# Designing a minibinder against TsaE

The target is the tRNA threonylcarbamoyladenosine biosynthesis protein TsaE, from Pseudomonadota.

Target sequence: MLLPDIDATRDLAASLAPLARRGDVIGLVGPLGAGKTTFARSFIGALGGTDLVPSPTWSLVEQHATGAGDVWHFDLHRLERADDVWELGLEDALADGITLIEWPEIVERLLPPARLTLRLDHAGTGRTVTLEPGATWGSRLQEVARDG

Starting binder sequence: MRPQILIFAFRDDRTGRYLRVRARRLPDGSFEFAVRYRGRVIASARIPPGSSRPEGIEGDEVTLELMERIAAYVAERLA

Computed backbone of the complex, before any changes:
Amino acid sequence: MLLPDIDATRDLAASLAPLARRGDVIGLVGPLGAGKTTFARSFIGALGGTDLVPSPTWSLVEQHATGAGDVWHFDLHRLERADDVWELGLEDALADGITLIEWPEIVERLLPPARLTLRLDHAGTGRTVTLEPGATWGSRLQEVARDG
Amino acid sequence: MRPQILIFAFRDDRTGRYLRVRARRLPDGSFEFAVRYRGRVIASARIPPGSSRPEGIEGDEVTLELMERIAAYVAERLA
């Protein structure tokens, strides 16, 4: 799917956010500048969370209270060892939160197989996105695809 | 809407530890925060109203420099 500009990334996030449920995991895969952080912030904002983060390059995770529950936003680009993610609170996030993970590759084997993965890439002046649904996401994404 | 609670985590490069911080806004406009390592509170402080500097620091496992950095981050994020 083509995302011609930043507003398209924001619109996708706003479409997916209402589908999220406690316990869900969304992985955001792609190179630097592919729109992962823009998607995550827009997703949190669509759930009524506060966009607190101008640039969280120091922190690897922030938790946001929303109308849909707690949203955990991980950026694992600087994570050195997969098992260190437990010290960042991933267990709590998986138990009861909605979890957004930028750069999830290092911890993929720790994540539930029933997760959604968004694969973002550069495409000229825009971006592409591929949605890779785990078991529980297929029917939810049909609701979004019917509008698109 | 102003957030009342901030929860975040980072790597303390001096020790290699991953530290979790919970901060909250108090009714008088100050903030307070606790620093956890592996579930155990290892430091805490308060940030007076209108300040970005920690006061009343408890715990000796976190350097003053790091407590100051945490407090500045909390003040910026909860402001």

Every structure and outcome here comes from a predictive model, and no binding was measured.

## Round 1

What happens when the binder takes three swaps, Phe10 to Leu, Tyr18 to Trp and Glu76 to Asp? Phe10 rests on the target's Trp58, Tyr18 lies against its Leu79, Asp84 and Leu88, and Glu76 grazes its Pro54.

The result is a far poorer predicted binder, so the starting design remains the baseline. No reliable pose emerges, leaving no new contacts to interpret and no way to single out one swap.

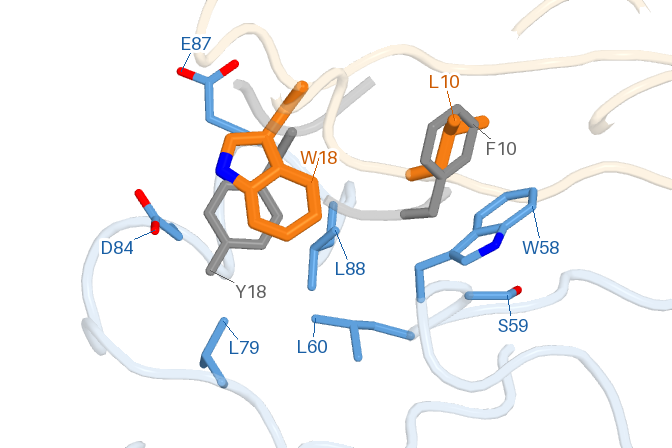
Tyr18 to Trp and Phe10 to Leu near target Trp58, Leu79, Asp84 and Leu88, with old side chains gray, new ones orange and target residues blue. Only one of the repeated predictions is pictured each time, with dashes for its possible hydrogen bonds; the text follows the consensus of the predictions, so the two can differ.

## Round 2

How does the binder fare with Met1 to Phe, Leu6 to Tyr and Arg20 to Ser? Met1 and Leu6 only brush the target's Thr50 and Glu62, respectively, while Arg20 forms a salt bridge with its Asp92.

The set is predicted to destabilize the complex and is dropped. Tyr6 gains a hydrogen bond to Glu62, but Phe1 and Ser20 make no lasting contact. The lost charge pair may outweigh the gain.

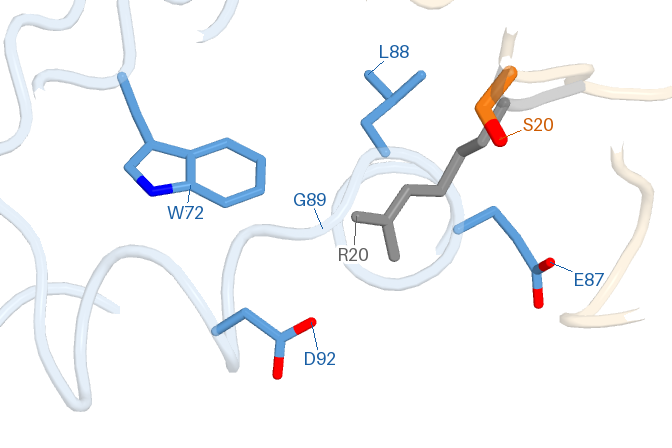
Arg20 to Ser beside target Trp72, Leu88 and Asp92.

## Round 3

What follows from Met1 to Arg and Arg69 to Phe? The binder's Met1 skims target Thr50, and its helix residue Arg69 leans on target Trp58.

This is a poorer predicted binder than the baseline. Arg1 meets Thr50 and Phe69 still meets Trp58, but the binder's Phe8 and Tyr73 both lose target Ser59. A rigid ring at 69 may disturb its neighbours, though neither swap is tested alone.

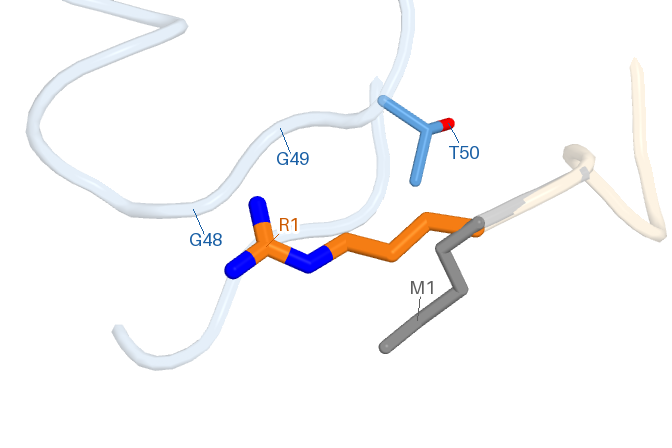
Met1 to Arg near target Gly48, Gly49 and Thr50.

## Round 4

What does Arg69 to Lys do alone, where the binder's arginine lies against target Trp58?

Predicted stability is essentially unchanged, and the baseline keeps arginine. Lysine holds the same contact, probably because either long, positive side chain suits the tryptophan ring.

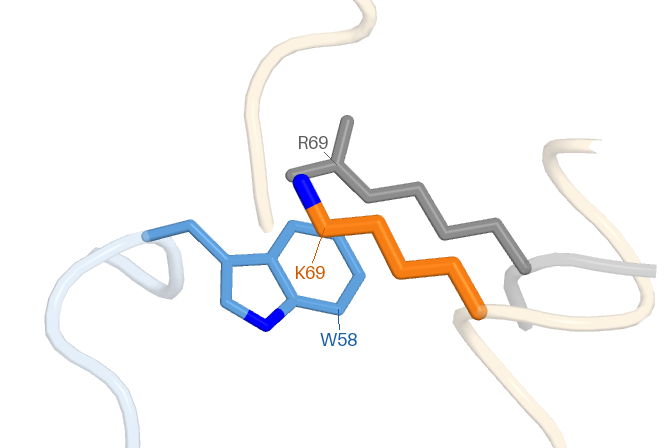
Arg69 to Lys against target Trp58.

## Round 5

What about Ile7 to Leu, Ala9 to Ser and Arg38 to Leu? On the binder's first strand, Ile7 touches target Gln63 and bonds to its backbone, while Ala9 pairs with the backbone of Leu60 and Val61 and touches Leu88. The binder's loop residue Arg38 rests on target Glu87.

Together they are predicted to destabilize the complex, and none is kept. Strand pairing survives, with Ser9 adding a backbone hydrogen bond to target Ser59 but leaving Leu88. Leu38 loses Glu87, plausibly a cost of removing positive charge beside an acid.

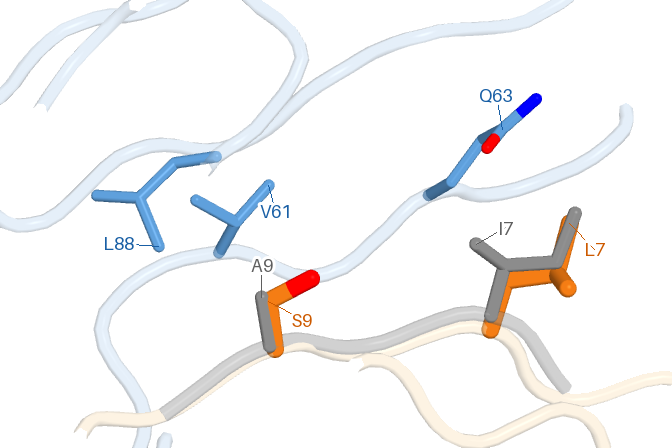
Ala9 to Ser and Ile7 to Leu near target Val61, Gln63 and Leu88.

## Round 6

What is the effect of Ile7 to Gly, given that the binder's isoleucine meets target Gln63 through both side chain and backbone?

The swap is predicted to stabilize the complex and enters the baseline. Gly7 keeps the backbone hydrogen bond, and the binder's Tyr18 now reaches target Glu87. Removing bulk may let the paired strands settle more comfortably.

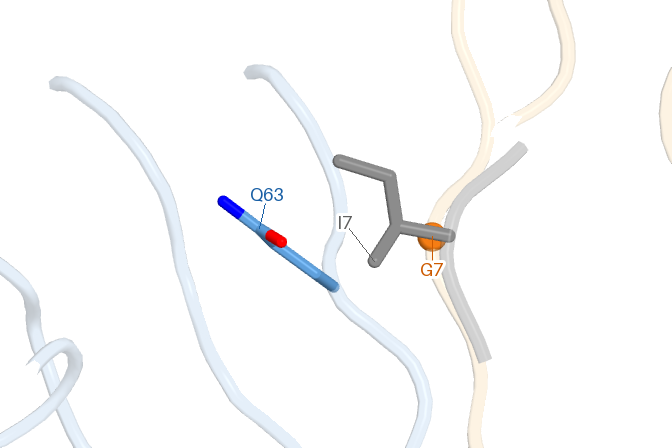
Ile7 to Gly opposite target Gln63.

## Round 7

How do Ala9 to Gly and Arg77 to Met play out? The binder's Ala9 pairs with target Leu60 and Val61 and touches Leu88, while its helix residue Arg77 forms a salt bridge with target Glu62.

A better predicted binder results, and both swaps carry forward. Gly9 keeps the pairing and adds a backbone bond to target Ser59, while Met77 has no stable contact. The binder's Gln4 now pairs with target Ala65, and its Ile5 meets Glu62 and His64. This longer stretch of strand contact may offset the lost salt bridge.

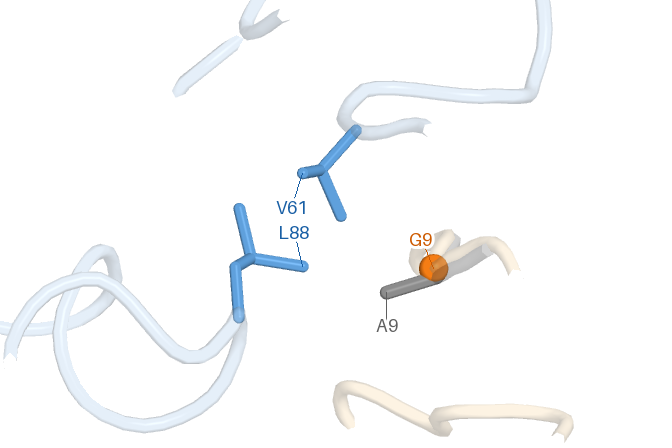
Ala9 to Gly near target Val61 and Leu88.

## Round 8

What if the binder's Gly9, hydrogen-bonded to target Ser59, Leu60 and Val61, goes back to Ala?

The reversal is predicted to destabilize the complex, so glycine stays. Ala9 keeps those bonds and touches Val61 and Leu88, but the binder's Tyr18 loses target Leu79 and its Arg20 loses Trp72. Even a methyl group seems to shift the fit, which supports a role for Gly9 in the previous gain.

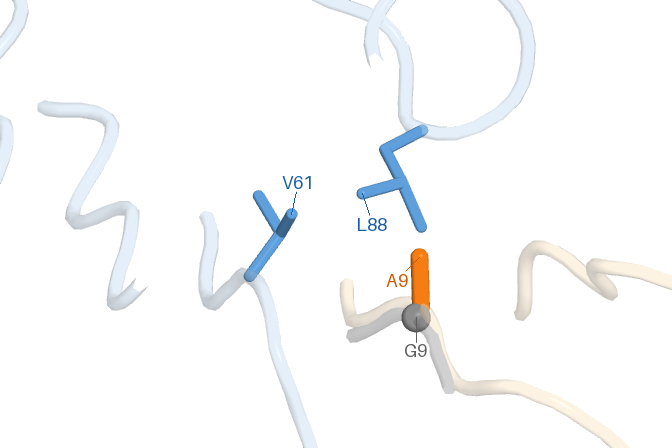
Gly9 to Ala near target Val61 and Leu88.

## Round 9

Where do Phe10 to Leu and Tyr18 to Phe lead? The binder's Phe10 contacts target Trp58, while Tyr18 covers Leu79, Asp84 and Leu88 and hydrogen-bonds to Asp84.

They give a poorer predicted binder and are discarded. Both new residues retain the packing, but Phe18 has no hydroxyl for Asp84, and the binder's Gln4 and Ile5 lose their contacts. The missing hydroxyl is a plausible cause, though Leu10 may contribute.

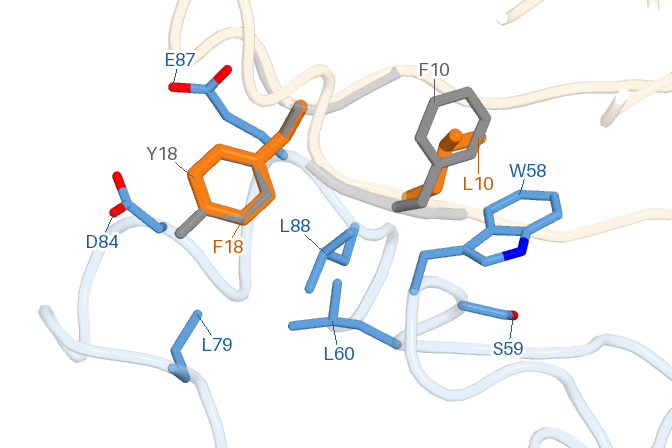
Tyr18 to Phe and Phe10 to Leu near target Trp58, Leu79, Asp84 and Leu88.

## Round 10

What comes of Tyr37 to Leu and Arg38 to Ala? The binder's Tyr37 grazes target Glu87, with which Arg38 now forms a salt bridge.

The pair is predicted to destabilize the complex, leaving the baseline as it is. Leu37 makes no steady contact, Ala38 hardly reaches Glu87, and the Gln4 and Ile5 contacts vanish. As in round 5, losing the positive charge at 38 is a likely cost.

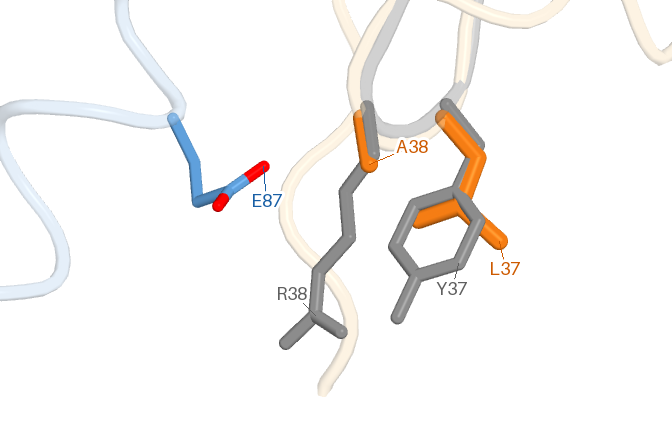
Arg38 to Ala and Tyr37 to Leu beside target Glu87.

## Round 11

How does the binder respond to Leu6 to Phe, Tyr37 to His and Arg69 to Lys? Leu6 pairs with target Gln63 and touches Ala65, Tyr37 brushes target Glu87, and Arg69 lies on target Trp58.

The trio is predicted to stabilize the complex and becomes part of the baseline. Phe6 lies against target Glu62 and His64, while His37 and Lys69 keep their predecessors' contacts. The binder's Tyr18 gains Leu60 and its Met77 gains Thr50 and Val53, although Gln4 loses Ala65. The broad ring at 6 may drive the gain, but it is not tested alone.

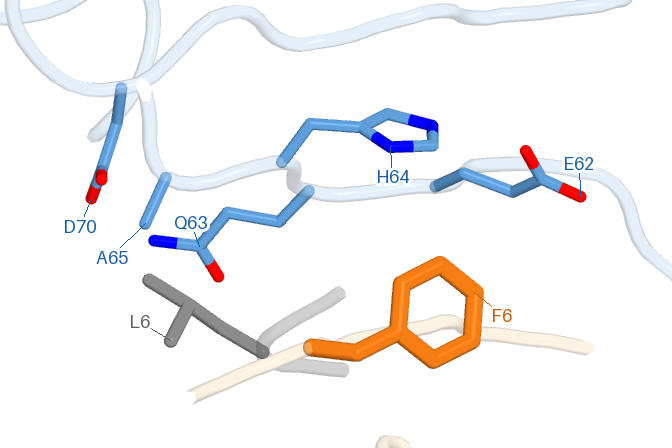
Leu6 to Phe near target Glu62, Gln63, His64 and Ala65.

## Round 12

What do Arg2 to Pro and Phe8 to Val change? The binder's Arg2 has no regular partner, and Phe8 touches target Trp58 and Glu62.

This is about as good a predicted binder as the baseline, which stays. Pro2 makes no steady contact, and Val8 retains only Trp58. The binder's Tyr73 now packs against both target residues, perhaps compensating.

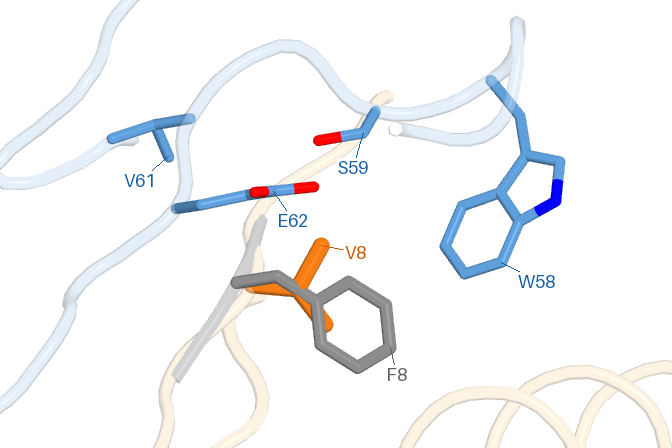
Phe8 to Val near target Trp58 and Glu62.

## Round 13

What happens with Tyr18 to Gln? The binder's tyrosine spans target Leu60, Leu79, Asp84, Glu87 and Leu88, with a hydrogen bond to Asp84.

Glutamine makes a poorer predicted binder and is not adopted. It preserves the hydrogen bond but misses Leu60 and Leu79, suggesting that the ring's hydrophobic coverage matters.

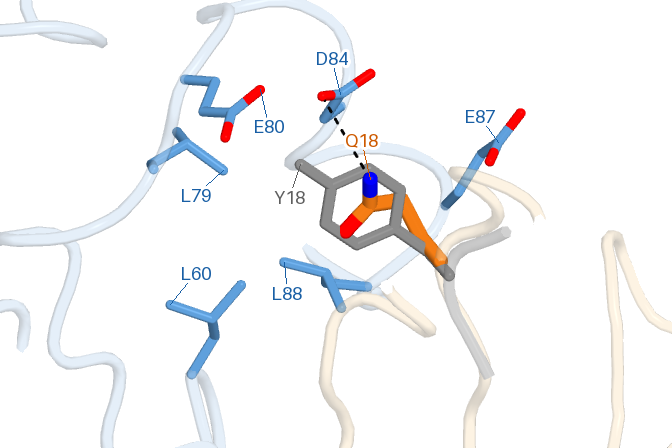
Tyr18 to Gln among target Leu60, Leu79, Asp84, Glu87 and Leu88.

## Round 14

How do Phe10 to His and Arg20 to Gln fare? The binder's Phe10 sits on target Trp58, while Arg20 lies along target Trp72 and Leu88 and bridges to Asp92.

They are predicted to destabilize the complex greatly, and both are dropped. His10 and Gln20 hydrogen-bond to the backbones of Trp58 and Leu88, respectively, but Gln20 loses Trp72 and Asp92. The new bonds apparently cannot replace the arginine, and a more polar ring at 10 may also hurt.

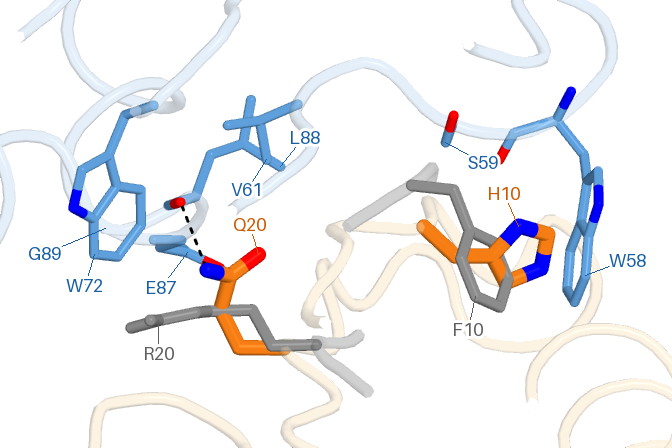
Arg20 to Gln and Phe10 to His near target Trp58, Trp72 and Leu88.

## Round 15

What does Arg20 to Ala do by itself, at the binder position touching target Trp72, Leu88 and Asp92?

The predicted binder is much poorer, so arginine remains. Ala20 holds none of these contacts. Length and positive charge both probably count, since Ser and Gln here also appear in designs that fall behind.

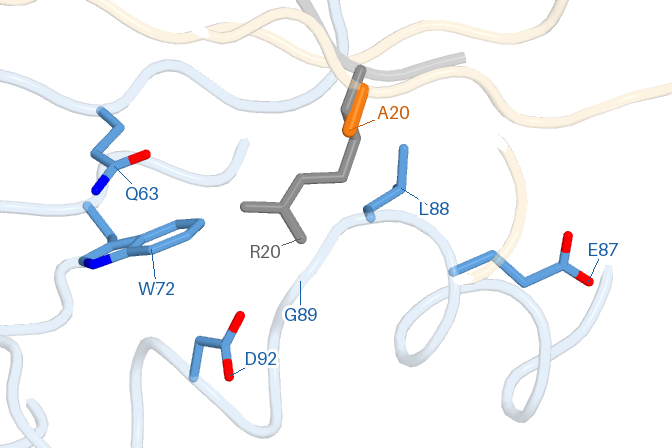
Arg20 to Ala near target Trp72, Leu88 and Asp92.

## Round 16

What about Tyr18 to Lys, where the binder's ring covers target Leu60, Leu79 and Leu88 beside the acidic Asp84 and Glu87?

Lysine is predicted to destabilize the complex sharply and is rejected. It forms a salt bridge with Asp84 but loses Leu60 and Leu79. Glutamine loses the same two, so the larger penalty may come from placing a charge near the leucines.

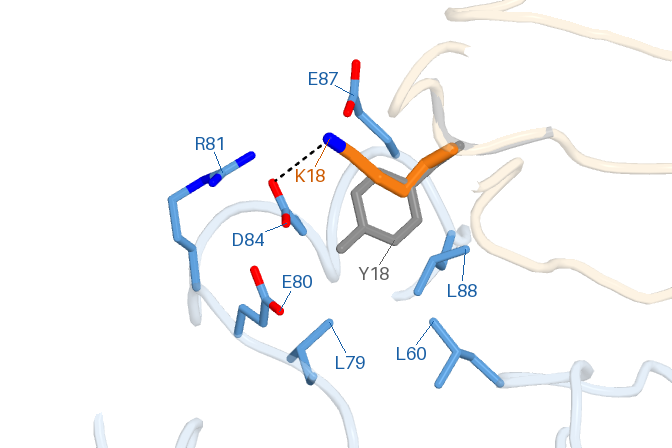
Tyr18 to Lys among target Leu60, Leu79, Asp84, Glu87 and Leu88.

## Round 17

What results from Pro3 to Leu and Phe8 to Tyr? The binder's Pro3 skims target Thr50, and Phe8 meets target Trp58 and Glu62.

The combination is a far poorer predicted binder and goes no further. Leu3 brushes Thr50 and Ala65, Tyr8 keeps both partners, and the binder's Met77 loses Thr50. These small contact changes do not explain so large a drop.

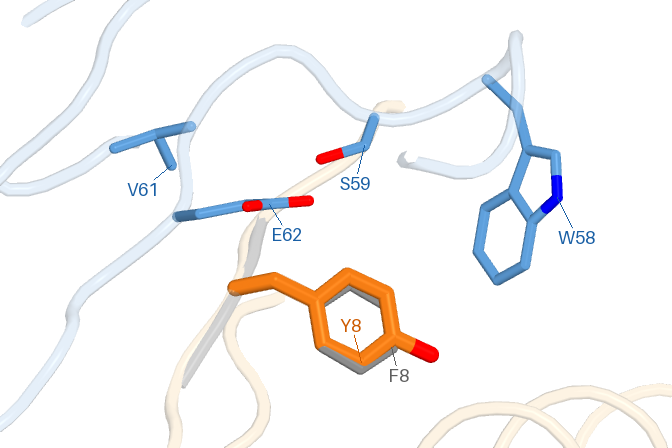
Phe8 to Tyr near target Trp58 and Glu62.

## Round 18

What does Phe8 to Val do alone, where the binder's ring touches target Trp58 and Glu62?

The predicted stability of the complex stays about level, and the baseline keeps phenylalanine. Val8 again holds Trp58 while the binder's Tyr73 packs against Trp58 and Glu62, so a ring at 8 appears dispensable.

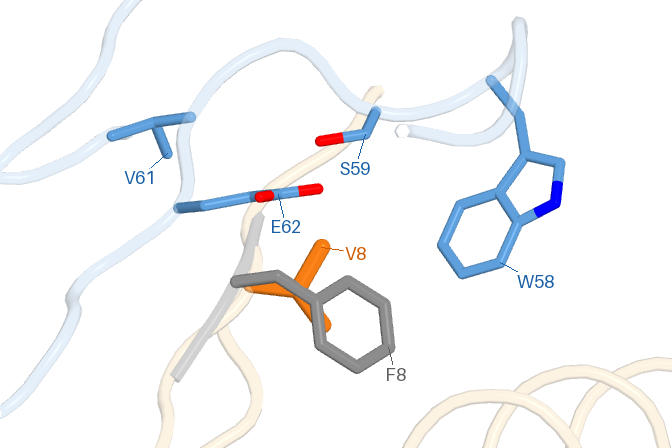
Phe8 to Val beside target Trp58 and Glu62.

## The resulting design

The best design is the baseline from round 11, a far better predicted binder than the start, with a confidently modelled interface. It carries Leu6 to Phe, Ile7 to Gly, Ala9 to Gly, Tyr37 to His, Arg69 to Lys and Arg77 to Met.

Final binder sequence: MRPQIFGFGFRDDRTGRYLRVRARRLPDGSFEFAVRHRGRVIASARIPPGSSRPEGIEGDEVTLELMEKIAAYVAEMLA

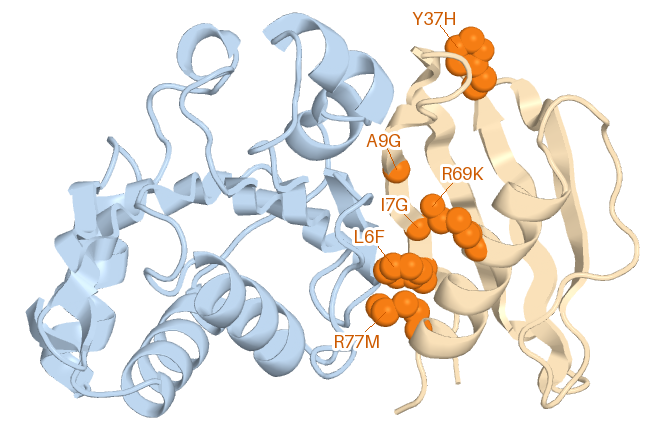
The final complex, with the target pale blue, the binder pale orange and side chains that differ from the start as orange spheres.

## What TsaE wants from a binder

The predictions favor a binder strand paired with the backbone of target Leu60, Val61 and Gln63, with glycine at binder positions 7 and 9. Phe6 against target Glu62 and His64 and Met77 against Thr50 and Val53 fit well, though neither is tested alone. Around target Trp58, the models support keeping Phe10 and accept Phe or Val at 8 and Arg or Lys at 69.

The clearest predicted needs are Tyr18, whose ring covers the target's leucines while its hydroxyl bonds to Asp84, and Arg20, which reaches past target Trp72 and Leu88 to Asp92. The binder's Arg38 and the untested Arg11 pair with target Glu87 and Glu80, respectively.

The predictions argue against added bulk at 7 and 9, Gln or Lys at 18, and short or neutral residues at 20. On the weaker evidence of combined swaps, they also disfavor removing the charge at 38, replacing Phe10, placing Phe at 69, or combining Leu3 with Tyr8.